# Designing an antibody Fv against a bacterial PIN domain-containing protein

Target sequence: MIVVDTNIIAYLLIPGKKTAEAEKVFKRDSQWSSSRLWRSEFRNVLINYLRHEYIDLIQAFDIMNKAELLMKGREFEVPSPAILSTSFNSKCNAYDCEFVVLAKELGVKLITTDKLVLREFPAASISIDAYLSNN

Starting heavy and light chains, each numbered sequentially: VH: EVKLEESGGGLVQPGGSLKLSCAASGFILKKYSMSWVRQTPDKRLELVAATYGIFDDYYYPDSVKGRFTISRDRAKNTLYLQMSSLKSEDTAMYYCTRDASFNFSYFDYWGQGTLVTVSA VL: DIVMTQSQKFMSTSVGDRVTVTCKASQNVVNFLAWYQQKPGQSPKGLIYSAEYRLSGVPDRFIGSGSGTDFTLTISNVQSGDLAEYFCQQHLFQLKTFGAGTKLELK

Predicted complex (target, then binder):
Amino acid sequence: MIVVDTNIIAYLLIPGKKTAEAEKVFKRDSQWSSSRLWRSEFRNVLINYLRHEYIDLIQAFDIMNKAELLMKGREFEVPSPAILSTSFNSKCNAYDCEFVVLAKELGVKLITTDKLVLREFPAASISIDAYLSNN
Amino acid sequence: EVKLEESGGGLVQPGGSLKLSCAASGFILKKYSMSWVRQTPDKRLELVAATYGIFDDYYYPDSVKGRFTISRDRAKNTLYLQMSSLKSEDTAMYYCTRDASFNFSYFDYWGQGTLVTVSA
Amino acid sequence: DIVMTQSQKFMSTSVGDRVTVTCKASQNVVNFLAWYQQKPGQSPKGLIYSAEYRLSGVPDRFIGSGSGTDFTLTISNVQSGDLAEYFCQQHLFQLKTFGAGTKLELK
Repeated sequence: MIVVDTNIIAYLLIPGKKTAEAEKVFKRDSQWSSSRLWRSEFRNVLINYLRHEYIDLIQAFDIMNKAELLMKGREFEVPSPAILSTSFNSKCNAYDCEFVVLAKELGVKLITTDKLVLREFPAASISIDAYLSNN
Repeated sequence: EVKLEESGGGLVQPGGSLKLSCAASGFILKKYSMSWVRQTPDKRLELVAATYGIFDDYYYPDSVKGRFTISRDRAKNTLYLQMSSLKSEDTAMYYCTRDASFNFSYFDYWGQGTLVTVSA
Repeated sequence: DIVMTQSQKFMSTSVGDRVTVTCKASQNVVNFLAWYQQKPGQSPKGLIYSAEYRLSGVPDRFIGSGSGTDFTLTISNVQSGDLAEYFCQQHLFQLKTFGAGTKLELK
């Protein structure tokens, strides 16, 4: 089991430069968990694609449904005191700390590309490259 | 009515080159992810090139990477596959396909196919 | 690469029967699995996507099911027009991969 942030889910389901790396993460461990915040952030990713006319609304519904199916049964609410405490005692915002706190509570790593999260929480988080290698 | 029509197949020697075309009608090609899928003589189906949405983001499996190039002419509503350094294992029926969604979907339309035979 | 395995290359059946075609993925593909039908001399035709959803115009006697790694296509009340080859395909990863096919024949 691993925790993924919204960007890792997006890399897997929306083709791009990091899709191959996200696929390797999924092949290594397909038990992806996340904060329910991922839904709100992923919808905003899809809105950006809609406004740039990369996709139409039916395609956005389909991608969102696939993301919800991917994450079904492994989405968690994270307590506000833990988020506020973790964020306040670091340089990371509350949004990122939802994923960090979840990883700490589950006793697993957060896979992320966010450099600030990786610096502030080196015990709880790991980059894609480090996860896939023996760094 | 959605139609995909491939052309440009034929007999070619190993090391040769060939350019396949796929004329699309009944939809605007730039709004869809498009792919080339080949069927080898043993009936196995393999993706050999894909382009995603309106981006010029391309995918190639390792077996053809560096040898095959997918492209499209949006004004002509046409998809292309430029093949080079052809090998005997590239012998197959080549299908032009449309992804039913932006990504992570099935191929909802297939052309009739165009045969490529690579032999001495 | 994700290997898609259809363990039976041939299946014999009779008109009116119920037949089940199986497909196994080498890794979890969630429910992102499609089924295609290919008749002799024709290109593949989509039947099912996301394990269970029929494409427009596909009769309701074609029933897809499964998730994770194990998937089935069930054809109830088999008709002569259903005698074809059936391929599964995972559509989770960028490299879409197909099973080797299962040919449905009259007994």

The structures and binding effects described here may be plausible, but all are computed rather than measured.

## Light F93K and Q94Y

Light F93 rests against target E23, F26 and K27, while light Q94 touches T19 and hydrogen-bonds to E23 through its backbone. What happens with lysine and tyrosine in their places?

Result: The candidate scores far below the starting design, which remains the incumbent. No reliable binding pose emerges. Losing the aromatic ring may matter, but the changes cannot be separated.

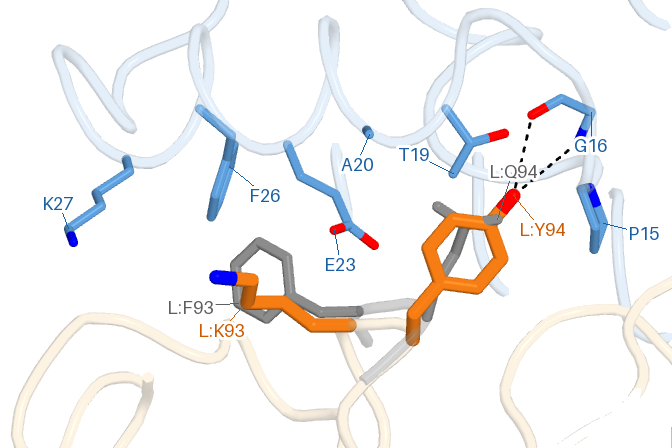
Light F93K and Q94Y near target E23, F26 and K27, with old side chains gray, new ones orange and target residues blue. These views use one predicted model apiece and draw its polar contacts as dashes; a bond that most other predictions lack is treated as absent in the text.

## Heavy N103I and F104P

In CDR-H3, heavy N103 hydrogen-bonds to the target's L13 backbone, and heavy F104 touches target L13, P15 and K66. How do isoleucine and proline compare?

Result: The pair is predicted to stabilize the complex and is carried forward. Heavy I103 nestles among target L13, I14, P15, I63 and K66. Heavy P104 keeps a backbone hydrogen bond to K66 and light H91 gains one, though heavy S101 loses its bond to target D62. This greasy patch probably suits a nonpolar side chain, and proline may steady the loop.

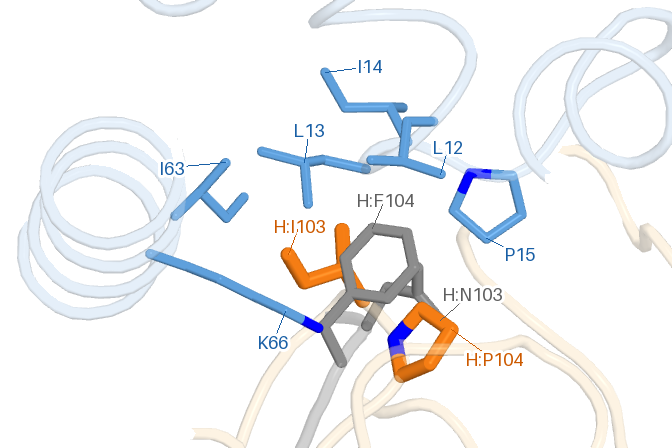
Heavy N103I and F104P beside target L13, I14, P15, I63 and K66.

## Light N31G and L92Y

Light N31 grazes target L69, and light L92 lies against target F26. What do glycine and tyrosine do here?

Result: The candidate comes out far behind in the prediction. Light G31 has no lasting contact, while light Y92 keeps F26 and reaches target L12. The contacts do not explain so large a drop.

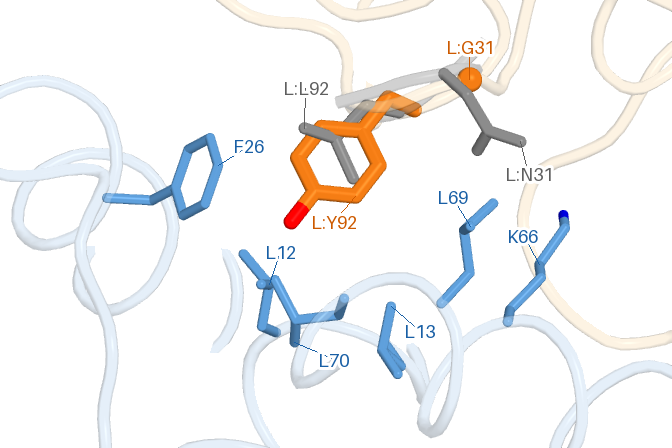
Light N31G and L92Y near target L12, F26 and L69.

## Heavy F55Y

Heavy F55, in CDR-H2, leans on target Y49 and Y54. Does adding a hydroxyl matter?

Result: The candidate scores level with the incumbent, which stays. Heavy Y55 holds no consistent target contact, suggesting that the old ring contacts contribute little at this stage.

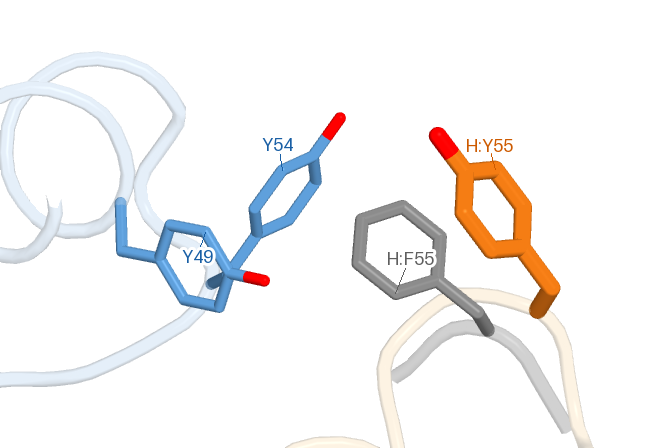
Heavy F55Y beside target Y49 and Y54.

## Heavy F102P

Heavy F102 touches target Y49, I55 and I63. What follows when proline replaces it?

Result: The candidate comes out ahead in the prediction and becomes the incumbent. Heavy P102 sits against target Q59, and heavy I54 gains contact with target I55. Proline restricts the backbone, so the benefit may lie in loop shape.

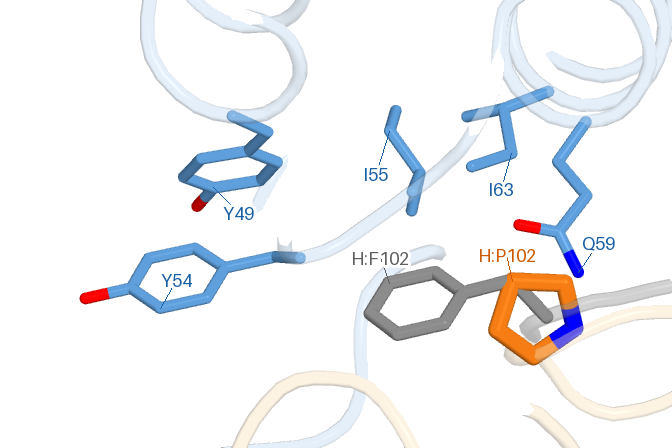
Heavy F102P near target Y49, I55, Q59 and I63.

## Heavy P104Y

Heavy P104 touches target P15, and its backbone bonds to target K66. How does tyrosine fare?

Result: The change is predicted to destabilize the complex sharply. Heavy Y104 keeps both interactions and reaches target T19, and heavy S105 bonds to K66. However, heavy I103 loses target L13, and light H91 loses its K66 bond. The large ring probably unsettles its neighbors.

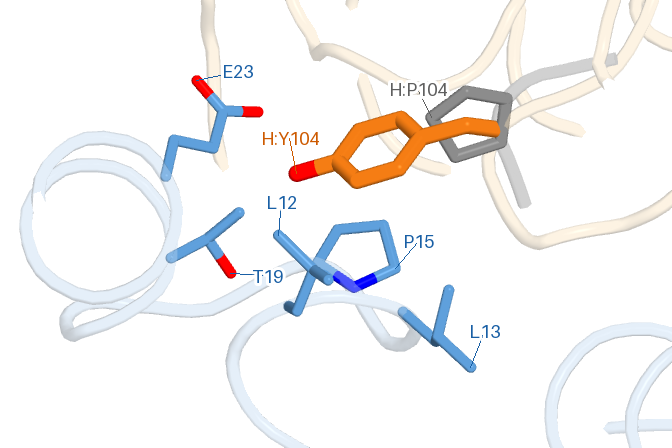
Heavy P104Y near target L13, P15 and T19.

## Heavy I103G

Heavy I103 contacts target L13, I14, P15, I63 and K66. What is the effect of removing its side chain?

Result: The candidate scores below the incumbent. Heavy G103 only brushes P15, which suggests that filling this patch is worthwhile, though glycine may also loosen the loop.

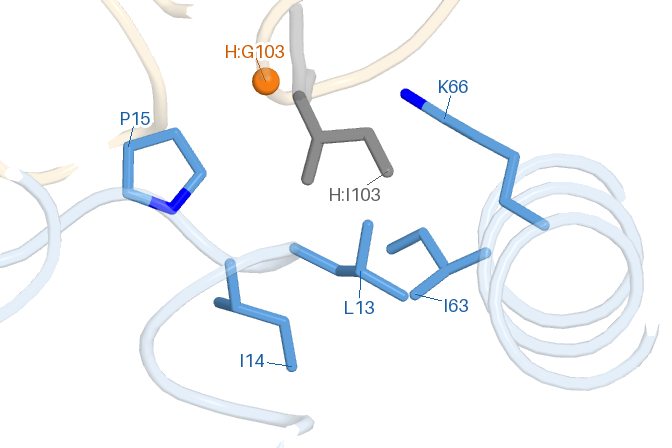
Heavy I103G among target L13, I14, P15, I63 and K66.

## Heavy P102L and I103L, light Q27Y and L92D

Heavy P102 meets target Q59, and heavy I103 fills the patch around target P15. Light Q27 and L92 touch target K27 and F26, respectively. What happens when all four change?

Result: The candidate falls far behind in the prediction, with no dependable pose. Aspartate may be ill-suited to the F26 ring, but no single change can be blamed.

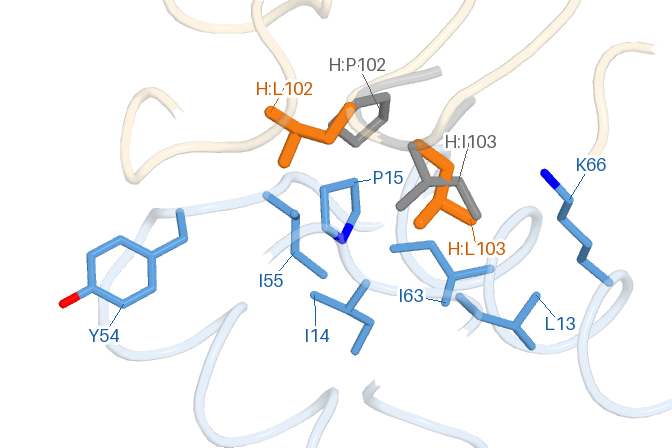
Heavy P102L and I103L near target L13, P15, I55 and I63.

## Light Q94L

Light Q94 touches target T19 and E23, with a backbone bond to E23. Does leucine make a difference?

Result: The prediction is essentially unchanged, and the incumbent stays. Light L94 preserves these interactions and adds target P15. A backbone bond needs no particular side chain, which may explain the tolerance.

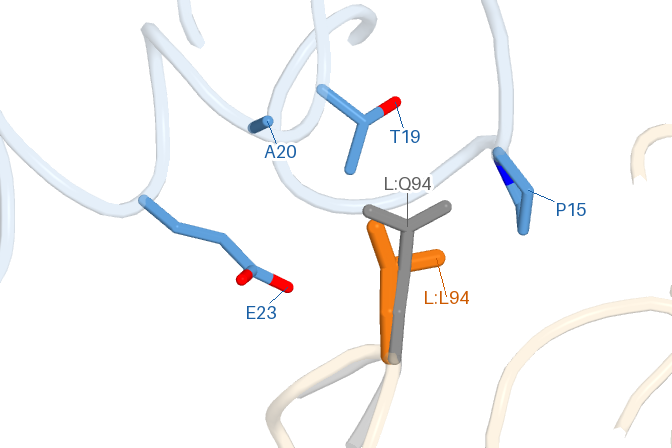
Light Q94L beside target P15, T19 and E23.

## Heavy F55Y and D57E, light N31V and Q94T

Heavy F55 now touches target I14, Y49 and Y54, and heavy D57 skims target P15 and G16. Light N31 grazes target L69, while light Q94 meets target T19 and E23. How do these changes fare together?

Result: The candidate scores above the incumbent and replaces it. Heavy Y55 hydrogen-bonds to target Y49, and heavy E57 reaches G16. Light V31 settles against L69, and light T94 touches P15 and adds a side-chain bond to E23. Heavy Y59 also gains target P15, and light F32 gains target L70. Added bonding and nonpolar contact plausibly help, but the credit belongs to the set; F55Y alone was neutral earlier.

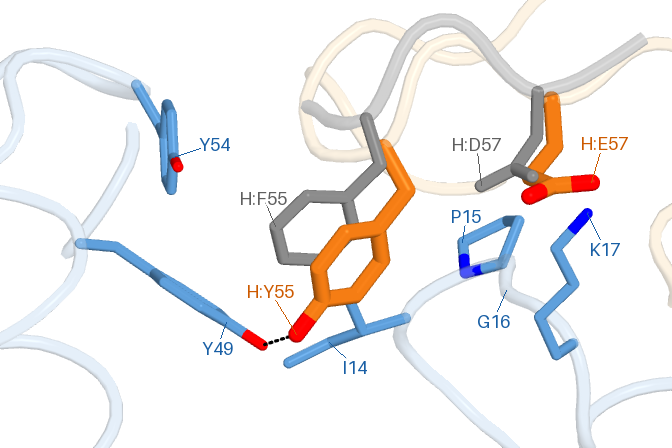
Heavy F55Y and D57E near target I14, G16, Y49 and Y54.

## Heavy I103K

Heavy I103 sits among target L13, I14, P15, I63 and K66. How does lysine compare?

Result: A large destabilization of the complex is predicted. Heavy K103 retains most of the packing but brings its positive charge close to target K66. Repulsion, plus the cost of placing charge in a greasy patch, is the likely cause.

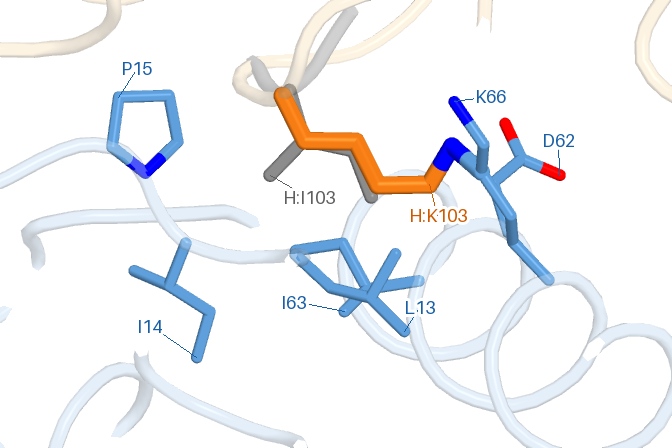
Heavy I103K among target L13, P15, I63 and K66.

## Light Q27F, N28M, F32D and F93K

Light Q27 touches target K27, and light N28 bonds to target S30. Light F32 covers target K66, L69 and L70, while light F93 covers target E23, F26 and K27. What does replacing all four do?

Result: The candidate scores far below the incumbent and has no trustworthy pose. Exchanging aromatic rings for charges may strip away important packing. Both candidates containing F93K lose their pose, but neither isolates it.

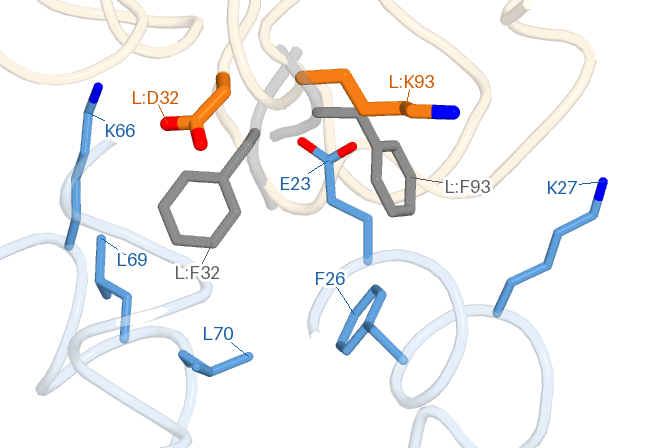
Light F32D and F93K near target F26, K27, K66 and L70.

## Heavy Y52I

Heavy Y52 lies against target P15. What changes with isoleucine?

Result: The candidate comes out behind in the prediction. Heavy I52 still touches P15, but heavy I54, Y55 and I103 lose packing against target I14, Y49 and L13, respectively. Aromatic rings stack well on proline, and this one may also position the surrounding loops.

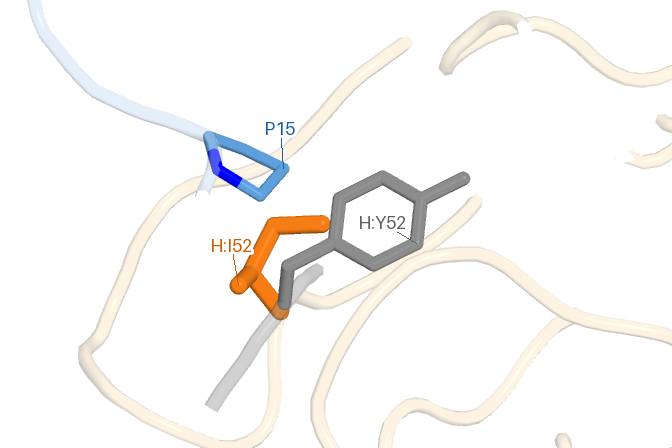
Heavy Y52I beside target P15.

## Heavy K31I, Y59H, S101K and P102K

The heavy K31 backbone bonds to target Q59, and heavy Y59 meets target P15 and G16. Heavy S101 skims target D62 and I63, while heavy P102 touches target I55, Q59 and I63. What is the combined effect?

Result: The changes are predicted to destabilize the complex greatly. Heavy I31 loses the bond, and heavy H59 loses steady contact. Heavy K101 touches D62 and heavy K102 bonds to the target's Y54 backbone, but heavy I103 loses target L13 and I14. A distorted CDR-H3 is one possible explanation.

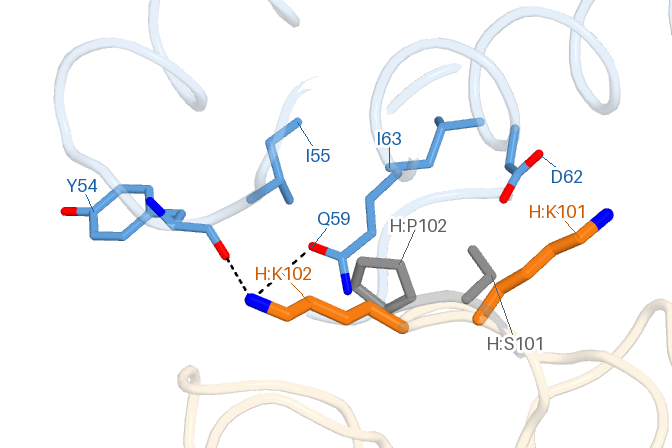
Heavy S101K and P102K near target Y54, Q59 and D62.

## Heavy Y52S, E57D and Y59R, light S50A

Heavy Y52, E57 and Y59 surround target P15 and G16, and light S50 grazes target L69. How does this set compare?

Result: The candidate scores below the incumbent. Heavy S52 and D57 touch P15, heavy R59 bonds to the G16 backbone, and light A50 makes no steady contact. Heavy Y55 loses packing against target Y49, as with Y52I, so removing the Y52 ring is a plausible contributor.

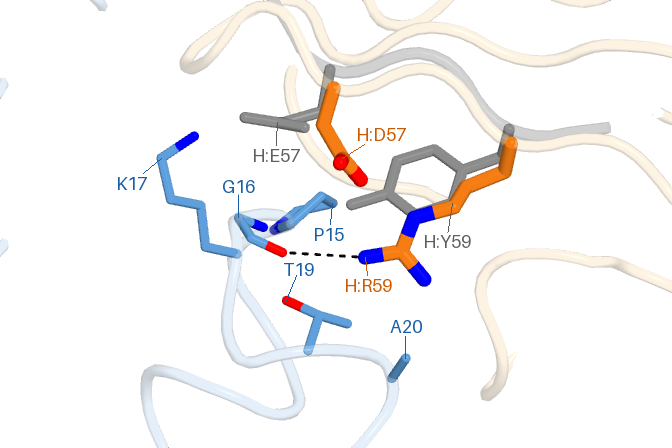
Heavy E57D and Y59R near target P15 and G16.

## Heavy Y59R

Heavy Y59 touches target P15 and hydrogen-bonds to the G16 backbone. What does arginine do on its own?

Result: The candidate roughly ties in the prediction, so the incumbent stays. Heavy R59 only skims target G16, T19 and A20. Heavy Y55 picks up G16 and heavy E57 picks up P15, perhaps compensating.

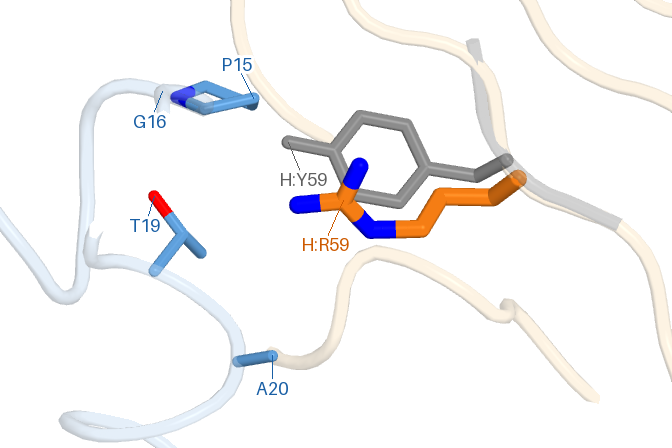
Heavy Y59R near target G16, T19 and A20.

## Heavy Y59V

What if a short valine replaces heavy Y59, which touches target P15 and bonds to G16?

Result: The score is about the same, and the change is not kept. Heavy V59 has no lasting target contact, but heavy Y55 and E57 again fill in. The tyrosine appears dispensable.

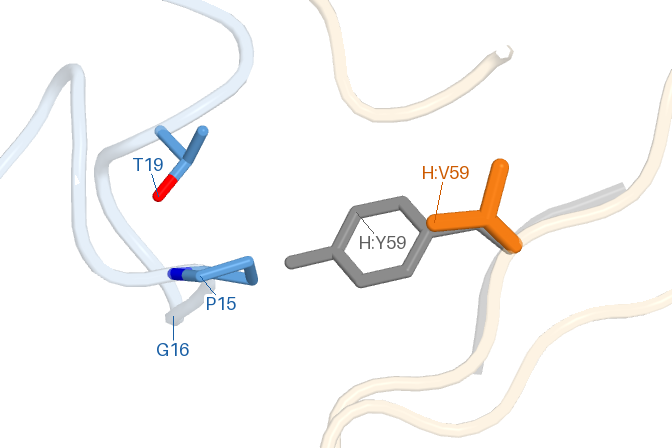
Heavy Y59V near target P15 and G16.

## The final design

The overall best carries heavy F55Y, D57E, F102P, N103I and F104P with light N31V and Q94T. It scores far above the start, and its interface is predicted with confidence.

Final sequences: VH: EVKLEESGGGLVQPGGSLKLSCAASGFILKKYSMSWVRQTPDKRLELVAATYGIYDEYYYPDSVKGRFTISRDRAKNTLYLQMSSLKSEDTAMYYCTRDASPIPSYFDYWGQGTLVTVSA VL: DIVMTQSQKFMSTSVGDRVTVTCKASQNVVVFLAWYQQKPGQSPKGLIYSAEYRLSGVPDRFIGSGSGTDFTLTISNVQSGDLAEYFCQQHLFTLKTFGAGTKLELK

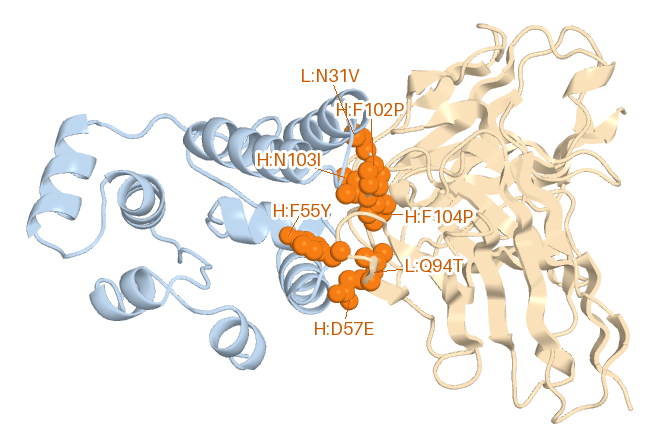
The final complex, with the target pale blue, the binder pale orange and changed side chains as orange spheres.

## What this target wants from a binder

The predictions favor a nonpolar side chain such as isoleucine at heavy 103, filling the patch formed by target L13, I14, P15, I63 and K66. They favor prolines on either side, at heavy 102 and 104, and tyrosine at heavy 52 against target P15. Backbone hydrogen bonds from heavy 104 and light 91 hold target K66.

On the light chain, the best-scoring design keeps F32 over target L69 and L70, and L92 and F93 against target F26, although none was tested alone. Heavy Y55 and E57 with light V31 and T94 are favored as a group. Heavy 59 tolerates quite different side chains, and light 94 accepts glutamine or leucine.

The predictions argue against lysine or glycine at heavy 103, tyrosine at heavy 104 and loss of the ring at heavy 52. With less certainty, they also disfavor charged replacements at light 32, 92 and 93.